A nanobody against an Aeropyrum ArsR family regulator

A tyrosine, with a ring to lean on and a hydroxyl to hydrogen bond with, stands on a strand of our target, an ArsR family transcriptional regulator from Aeropyrum. The structures and binding changes we discuss are all computed, and none has been measured.

The target: MGSTPDSIAGKEEGIVEEEGVMYVRGYRHIAKVAHALANETRTRIIELLADGPKTLDELSEVLGQSKANISSQIRKLEEIGIVVPRYQPGDRGIRKTVELRARRIVLMLE

The starting nanobody: QVQLQESGGGLVQAGGSLRLSCAASGSIGSFDAMGWYRQAPGKQREFVAISEETGITYAGSVKGRFTISRDNAKNTVYLQMNSLEPEDTAVYYCNVADESDNYWGQGTQVTVSA

Structure prediction before any mutation:
Amino acid sequence: MGSTPDSIAGKEEGIVEEEGVMYVRGYRHIAKVAHALANETRTRIIELLADGPKTLDELSEVLGQSKANISSQIRKLEEIGIVVPRYQPGDRGIRKTVELRARRIVLMLE
Amino acid sequence: QVQLQESGGGLVQAGGSLRLSCAASGSIGSFDAMGWYRQAPGKQREFVAISEETGITYAGSVKGRFTISRDNAKNTVYLQMNSLEPEDTAVYYCNVADESDNYWGQGTQVTVSA
Repeated sequence: MGSTPDSIAGKEEGIVEEEGVMYVRGYRHIAKVAHALANETRTRIIELLADGPKTLDELSEVLGQSKANISSQIRKLEEIGIVVPRYQPGDRGIRKTVELRARRIVLMLE
Repeated sequence: QVQLQESGGGLVQAGGSLRLSCAASGSIGSFDAMGWYRQAPGKQREFVAISEETGITYAGSVKGRFTISRDNAKNTVYLQMNSLEPEDTAVYYCNVADESDNYWGQGTQVTVSA
């Protein structure tokens, strides 16, 4: 007997951003996203970025934390795709800014 | 540490072309952004072009004449300069950025004669 046609439950697992909404399906992806958000500094960074792109210096100043720590926290947010770095010309060379890619996260439990 | 090696500068007549190269090493993986600045005698260093993952940006004065490109496998950025004018005479500097900082090359002289 030939194989059954593809399952009607063929919804794609993963992390997909569309129009500022990040859709997360699959238990491993949900856990990854939840882990990245489970930190007050990282959620505060997300809140600050809602007003627009910020440099590491700006985030460091507002949060009272070192640029190295901020950079480390930003990297964890980049891994799930909720923020994106941008590189722009500045007076002292290329500078990094970070902006929010999604403003809403939808965890799809099924 | 990051090391930058620039090449391709020289003397050219107006209307001519040059291609600059800058090979970067010392960073694990790849650089997030690579670009070019220039400094003419008596002037401030100014932006020329930047290539980064999401796009390319040019200074208005060079748009349409200069083309930036990169070879990520070689960690190398290029600047193709066409239709050169005497006002393009400057020391051209490679500038690359990673997560933490940006880094400068020593510069290569471009001289455009009338």

Numbering runs sequentially along each chain, not by an antibody scheme. The tyrosine is the target's Y87, followed by P89, a loop carrying G90, R92 and G93, and a strand with I94 and K96. Helices contribute K67, A68, S71, R75 and E78. Every replacement is in the binder, and each round is compared with the best design so far.

1. Binder G35 grazes target I94, I50 rests against target Y87 and I94, and E99 forms a salt bridge with target R75. Where would you sort G35R, I50V and E99S together: stronger, weaker or unchanged? Much weaker, by prediction. No reliable complex emerges. Arginine may not fit where glycine did, but the replacements cannot be judged separately.

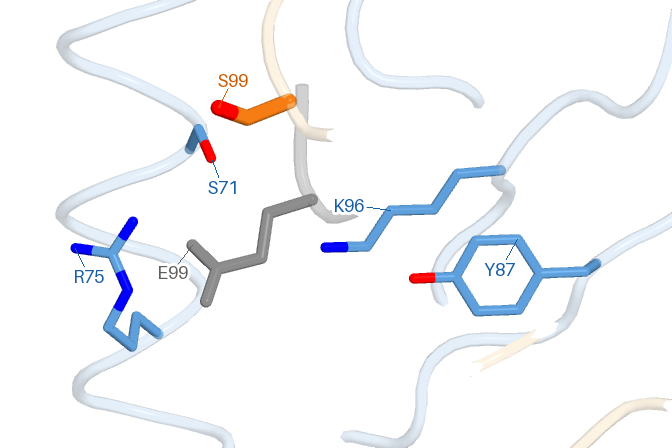
E99S overlaid on the earlier pose near target S71, R75, Y87 and K96, with the old side chain gray, the new orange and the target blue. Dashes in these pictures mark polar contacts in a single prediction; the text counts only contacts that most of the models share.

2. In CDR2, E52 lies against target Y87. Is the E52I variant worse at binding? No, the two are predicted to be comparable, so we keep E52. Isoleucine still touches the tyrosine, while binder I50 shifts from Y87 to target P89. The contact apparently needs no charge.

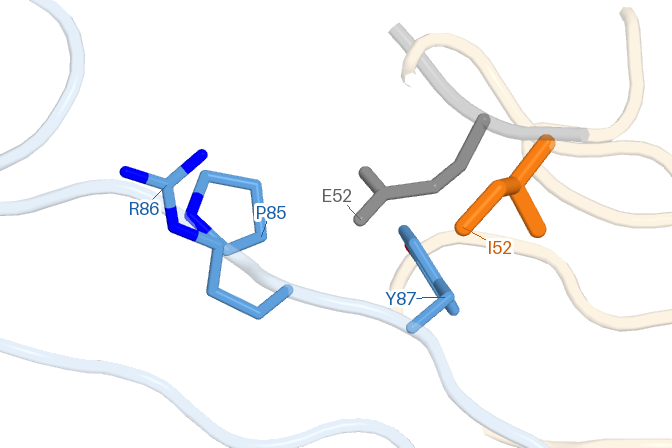
E52I beside target P85, R86 and Y87.

3. Binder D32 hydrogen bonds to target Y87, which I50 and E52 also touch. Could D32I, I50W and E52I weaken the interaction? Yes, they likely do. The tryptophan spreads across target Y87, Q88, P89 and I94, but the hydrogen bond goes, and binder A33 and A97 lose the tyrosine. Added bulk may push those small residues away.

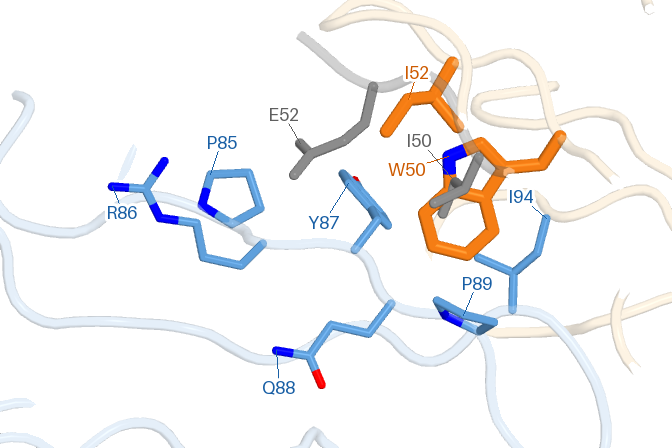
I50W and E52I with target Y87, Q88, P89 and I94.

4. We return to E99 in CDR3, the partner of target R75. Does E99W improve the fit? No, predicted binding is about the same, and glutamate stays. Tryptophan gives up the salt bridge, hydrogen bonds to target S71 and settles against I74, P85, K96 and V98. The new contacts may simply repay the loss.

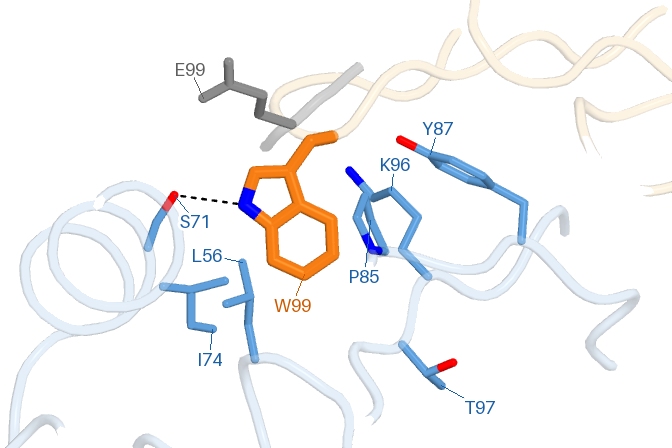
E99W among target S71, I74, P85 and K96.

5. Binder T54 brushes target R86, while N95 touches target I94 and hydrogen bonds to its backbone. Say we build in T54Y and N95K: gain, loss or no real change? A large predicted loss, with no trustworthy pose. Lysine may be too long to stand in for the asparagine, though the tyrosine could also be responsible.

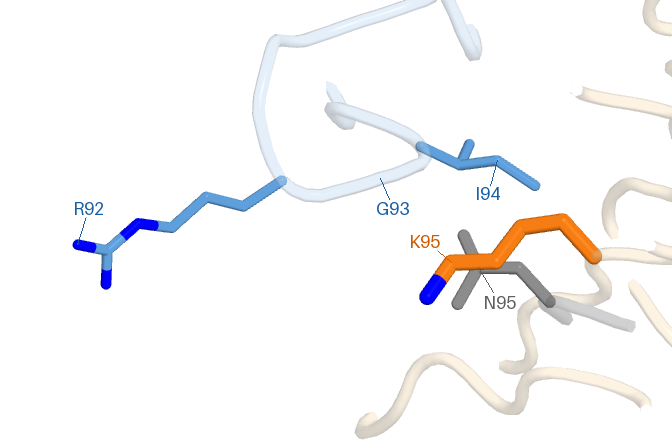
N95K near target R92, G93 and I94.

6. In CDR1, A33 nestles against target Y87 and I94. Does A33V hurt binding? Yes, badly, the prediction says, and the binder no longer has a convincing placement. Valine adds just two methyl groups, so we can infer that this spot has very little room.

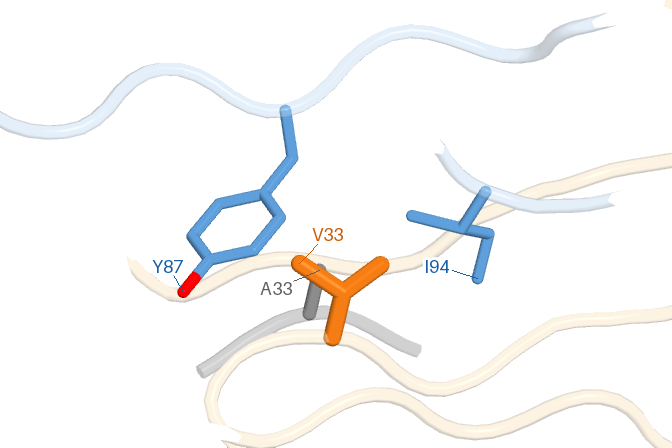
A33V beside target Y87 and I94.

7. Binder N95 holds the backbone of target I94, and E99 pairs with target R75. Which bin takes N95S with E99Q: stronger, weaker or unchanged? The predicted bin is weaker. Serine touches I94 without the hydrogen bond, and glutamine touches R75 without the salt bridge. A new bond from Q99 to target K96 and a salt bridge from binder D101 to target K67 seem not to compensate.

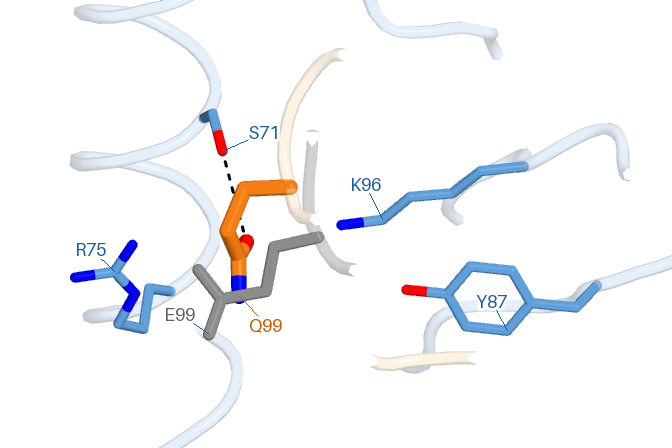
E99Q with target S71, R75, Y87 and K96.

8. Binder G35 and V96 only skim target I94, and E52 meets target Y87. Is a variant with G35S, E52D and V96R the poorer binder? Yes, far poorer in the model, which cannot place it dependably. Residues with so little target contact may matter for the nanobody's own shape, but no contacts identify the cause.

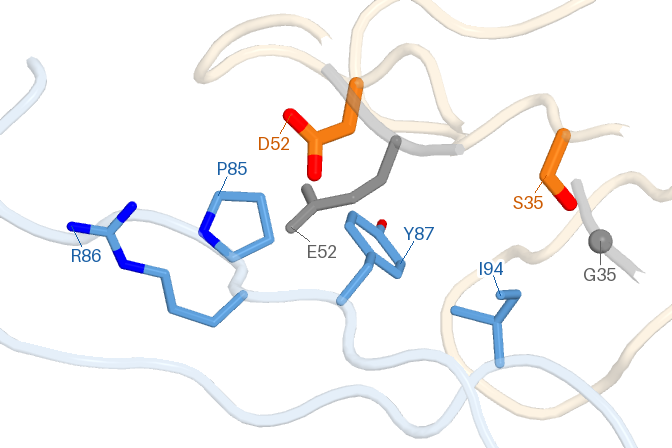
E52D and G35S near target P85, R86, Y87 and I94.

9. Binder D98 grazes target Y87, while N102 touches target G93 and hydrogen bonds to the I94 backbone. Could D98T with N102V weaken the interaction? Unlikely; it should stay similar, and neither is kept. Both new residues make only glancing contact, and binder E99 gains a backbone hydrogen bond to target K96. The bond from N102 looks dispensable here.

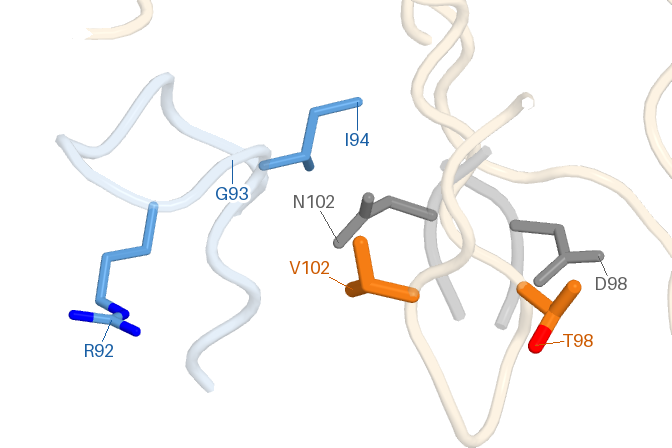
N102V and D98T with target R92, G93 and I94.

10. Binder D32 and E52 both touch target Y87, D32 with a hydrogen bond, and G35 is just within reach of target I94. Do D32F, G35L and E52W improve complementarity? No, predicted binding worsens. Both rings meet Y87, and leucine reaches target P89 and I94. However, binder Y37 loses its hydrogen bond to target G90, and A97 leaves Y87, suggesting that the bulk props the surfaces apart.

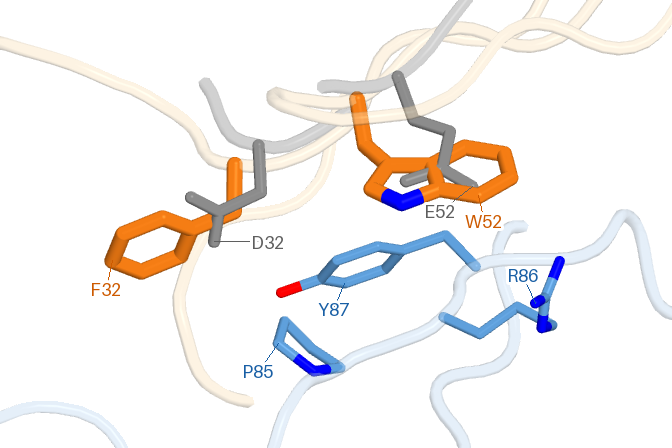
E52W and D32F beside target P85, R86 and Y87.

11. Take D32 and E52 again, the acidic pair against target Y87. If we install D32P and E52V, do we gain, lose or stand still? We gain, by prediction, and this becomes the best design so far. Both still touch Y87, though the hydrogen bond is gone. Binder I50 moves from Y87 to target P89, and E99 bonds through its backbone to target K96. Compact nonpolar groups may suit the ring, and proline may steady CDR1, but neither replacement was tried alone.

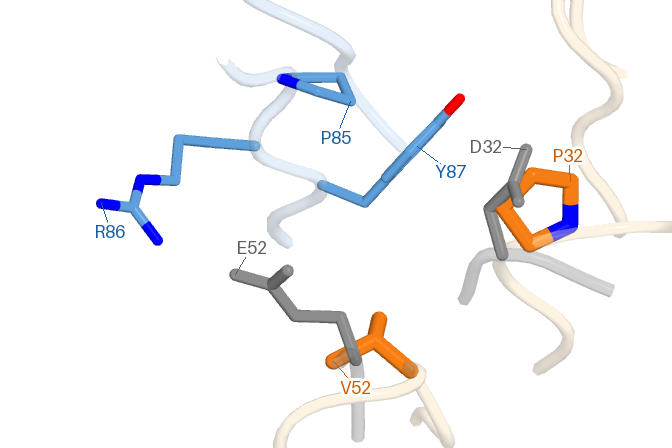
D32P and E52V beside target P85, R86 and Y87.

12. Now binder P32 leans on target Y87, A33 on Y87 and I94, and D101 has a salt bridge with target K67. Do P32Q, A33V and D101E hurt binding? Yes, severely in the prediction, leaving no credible complex. A33V did as much alone in round 6, so it is the natural suspect.

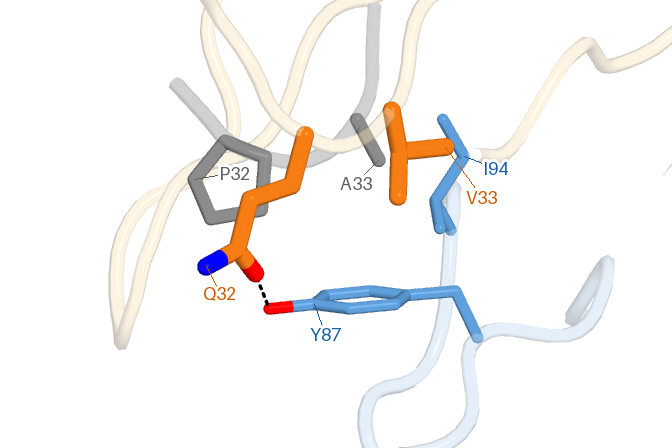
A33V and P32Q near target Y87 and I94.

13. Binder A33 meets target Y87 and I94, I50 covers P89 and I94, and S100 hydrogen bonds to target S71. Should A33M, I50R and S100G be filed as stronger, weaker or unchanged? Far weaker, as computed, with the pose left uncertain. Methionine probably crowds the alanine's space, and arginine brings charge to a nonpolar patch, though neither is tested separately.

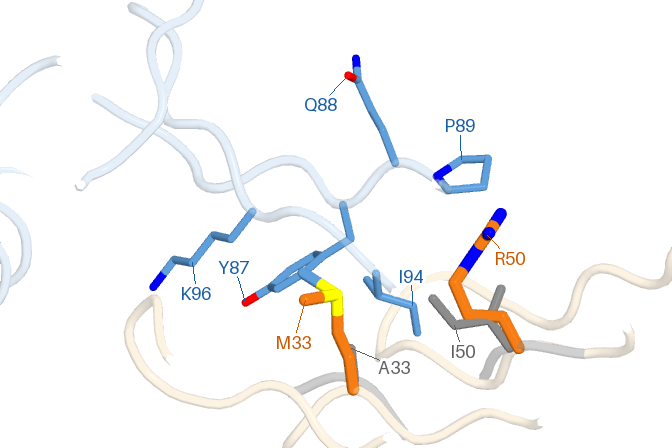
I50R and A33M near target Y87, P89 and I94.

14. Binder P32 touches target Y87, G35 skims target I94, and S100 bonds to target S71. Does a variant with P32D, G35R and S100Y bind worse? Yes, it is expected to be much worse, and no firm pose is found. Aspartate at 32 was tolerated at the start, whereas G35R also appeared in round 1, so suspicion falls on the arginine without proof.

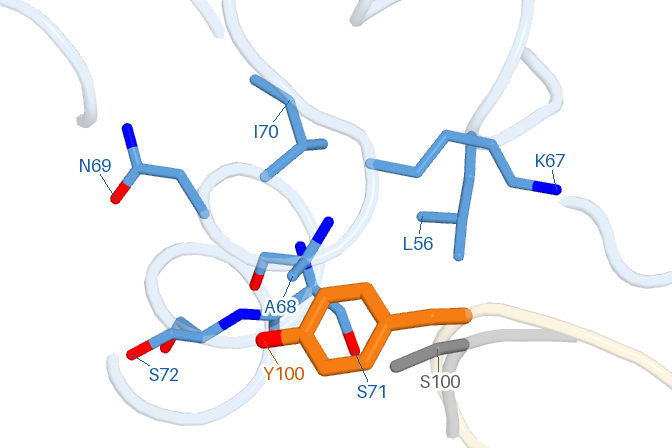
S100Y overlaid on the earlier pose near target K67, A68 and S71.

15. In this design, T54 of CDR2 has no lasting contact with the target. Could T54G weaken the interaction? Unlikely; predicted binding stays similar, and threonine remains. Glycine makes no steady contact either, so the side chain probably contributes little.

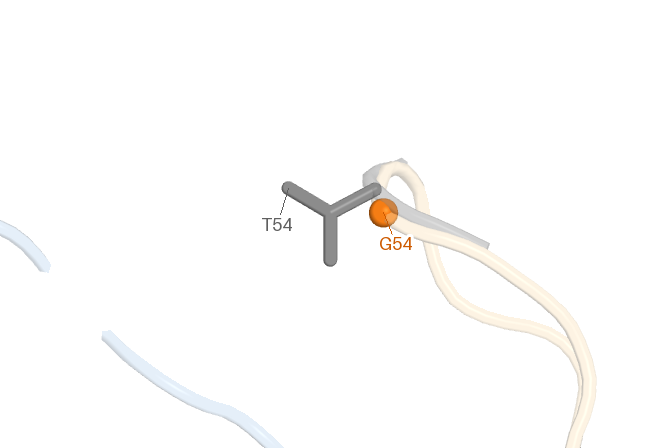
T54G, with no target residue near enough to draw.

16. In CDR3, S100 hydrogen bonds to target S71 on a helix. Does S100L improve the match? Yes, predicted binding improves, and we carry the leucine forward. It lies against target K67 and A68 and makes a backbone hydrogen bond to K67. Covering the alanine's methyl and the lysine's hydrocarbon stem is probably worth more than the serine's bond.

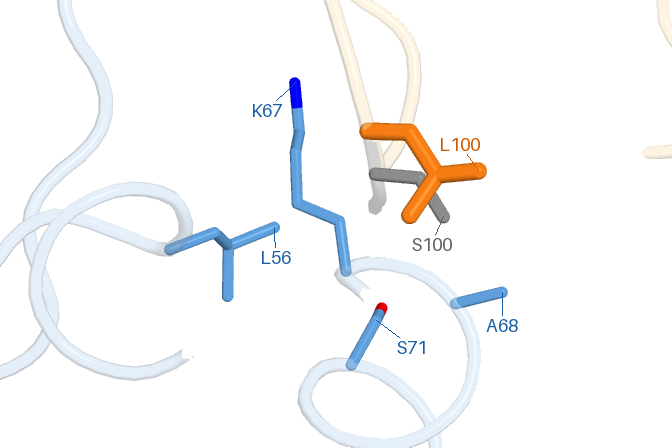
S100L against target L56, K67, A68 and S71.

17. Binder P32 rests on target Y87, T54 has no steady partner, and N102 bonds to the backbone of target I94. Suppose we make P32R, T54G and N102Q: gain, loss or no real change? A predicted gain, and all three are kept. Arginine still touches Y87 and forms a salt bridge with target E78. Glutamine meets target G93 and bonds to the R92 backbone. Binder E99 adds a backbone bond to target S71, while D101 loses target K67. Since T54G alone changed little, the longer reach at 32 or 102 is the likelier explanation.

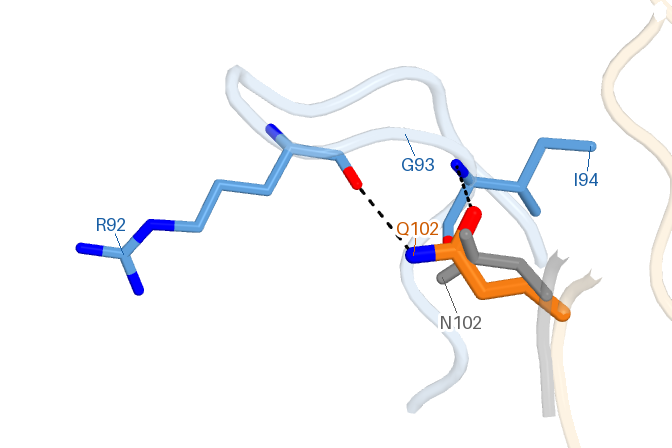
N102Q beside target R92, G93 and I94.

That design is the best overall, predicted with a confident interface to bind far better than the start. It carries D32R, E52V, T54G, S100L and N102Q.

Its sequence: QVQLQESGGGLVQAGGSLRLSCAASGSIGSFRAMGWYRQAPGKQREFVAISVEGGITYAGSVKGRFTISRDNAKNTVYLQMNSLEPEDTAVYYCNVADELDQYWGQGTQVTVSA

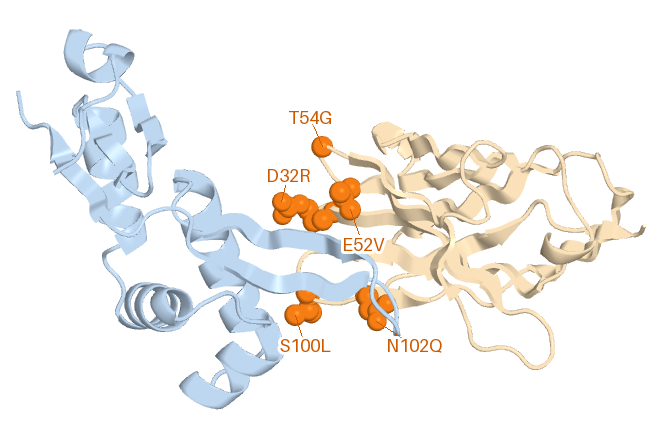
The final complex, with the target pale blue, the binder pale orange and the changed side chains as orange spheres.

So what does this target want? The predictions favor a close, mostly nonpolar fit around its Y87, P89 and I94, supplied by binder A33, A97, F47, I50 and V52. They favor polar groups that reach the backbone from target G90 to I94, as binder Y37, N95 and Q102 do, with W104 resting on G93.

Toward the helices, the favored design has leucine at 100 against target K67 and A68, arginine at 32 for target E78, and glutamate at 99 for target R75. That glutamate also sits near the like charge of E78, and tryptophan does about as well there.

Above all, the predictions argue against enlarging binder A33. Replacing G35 or N95, or putting large residues at 50 or 52, also accompanied predicted losses, though always alongside other replacements.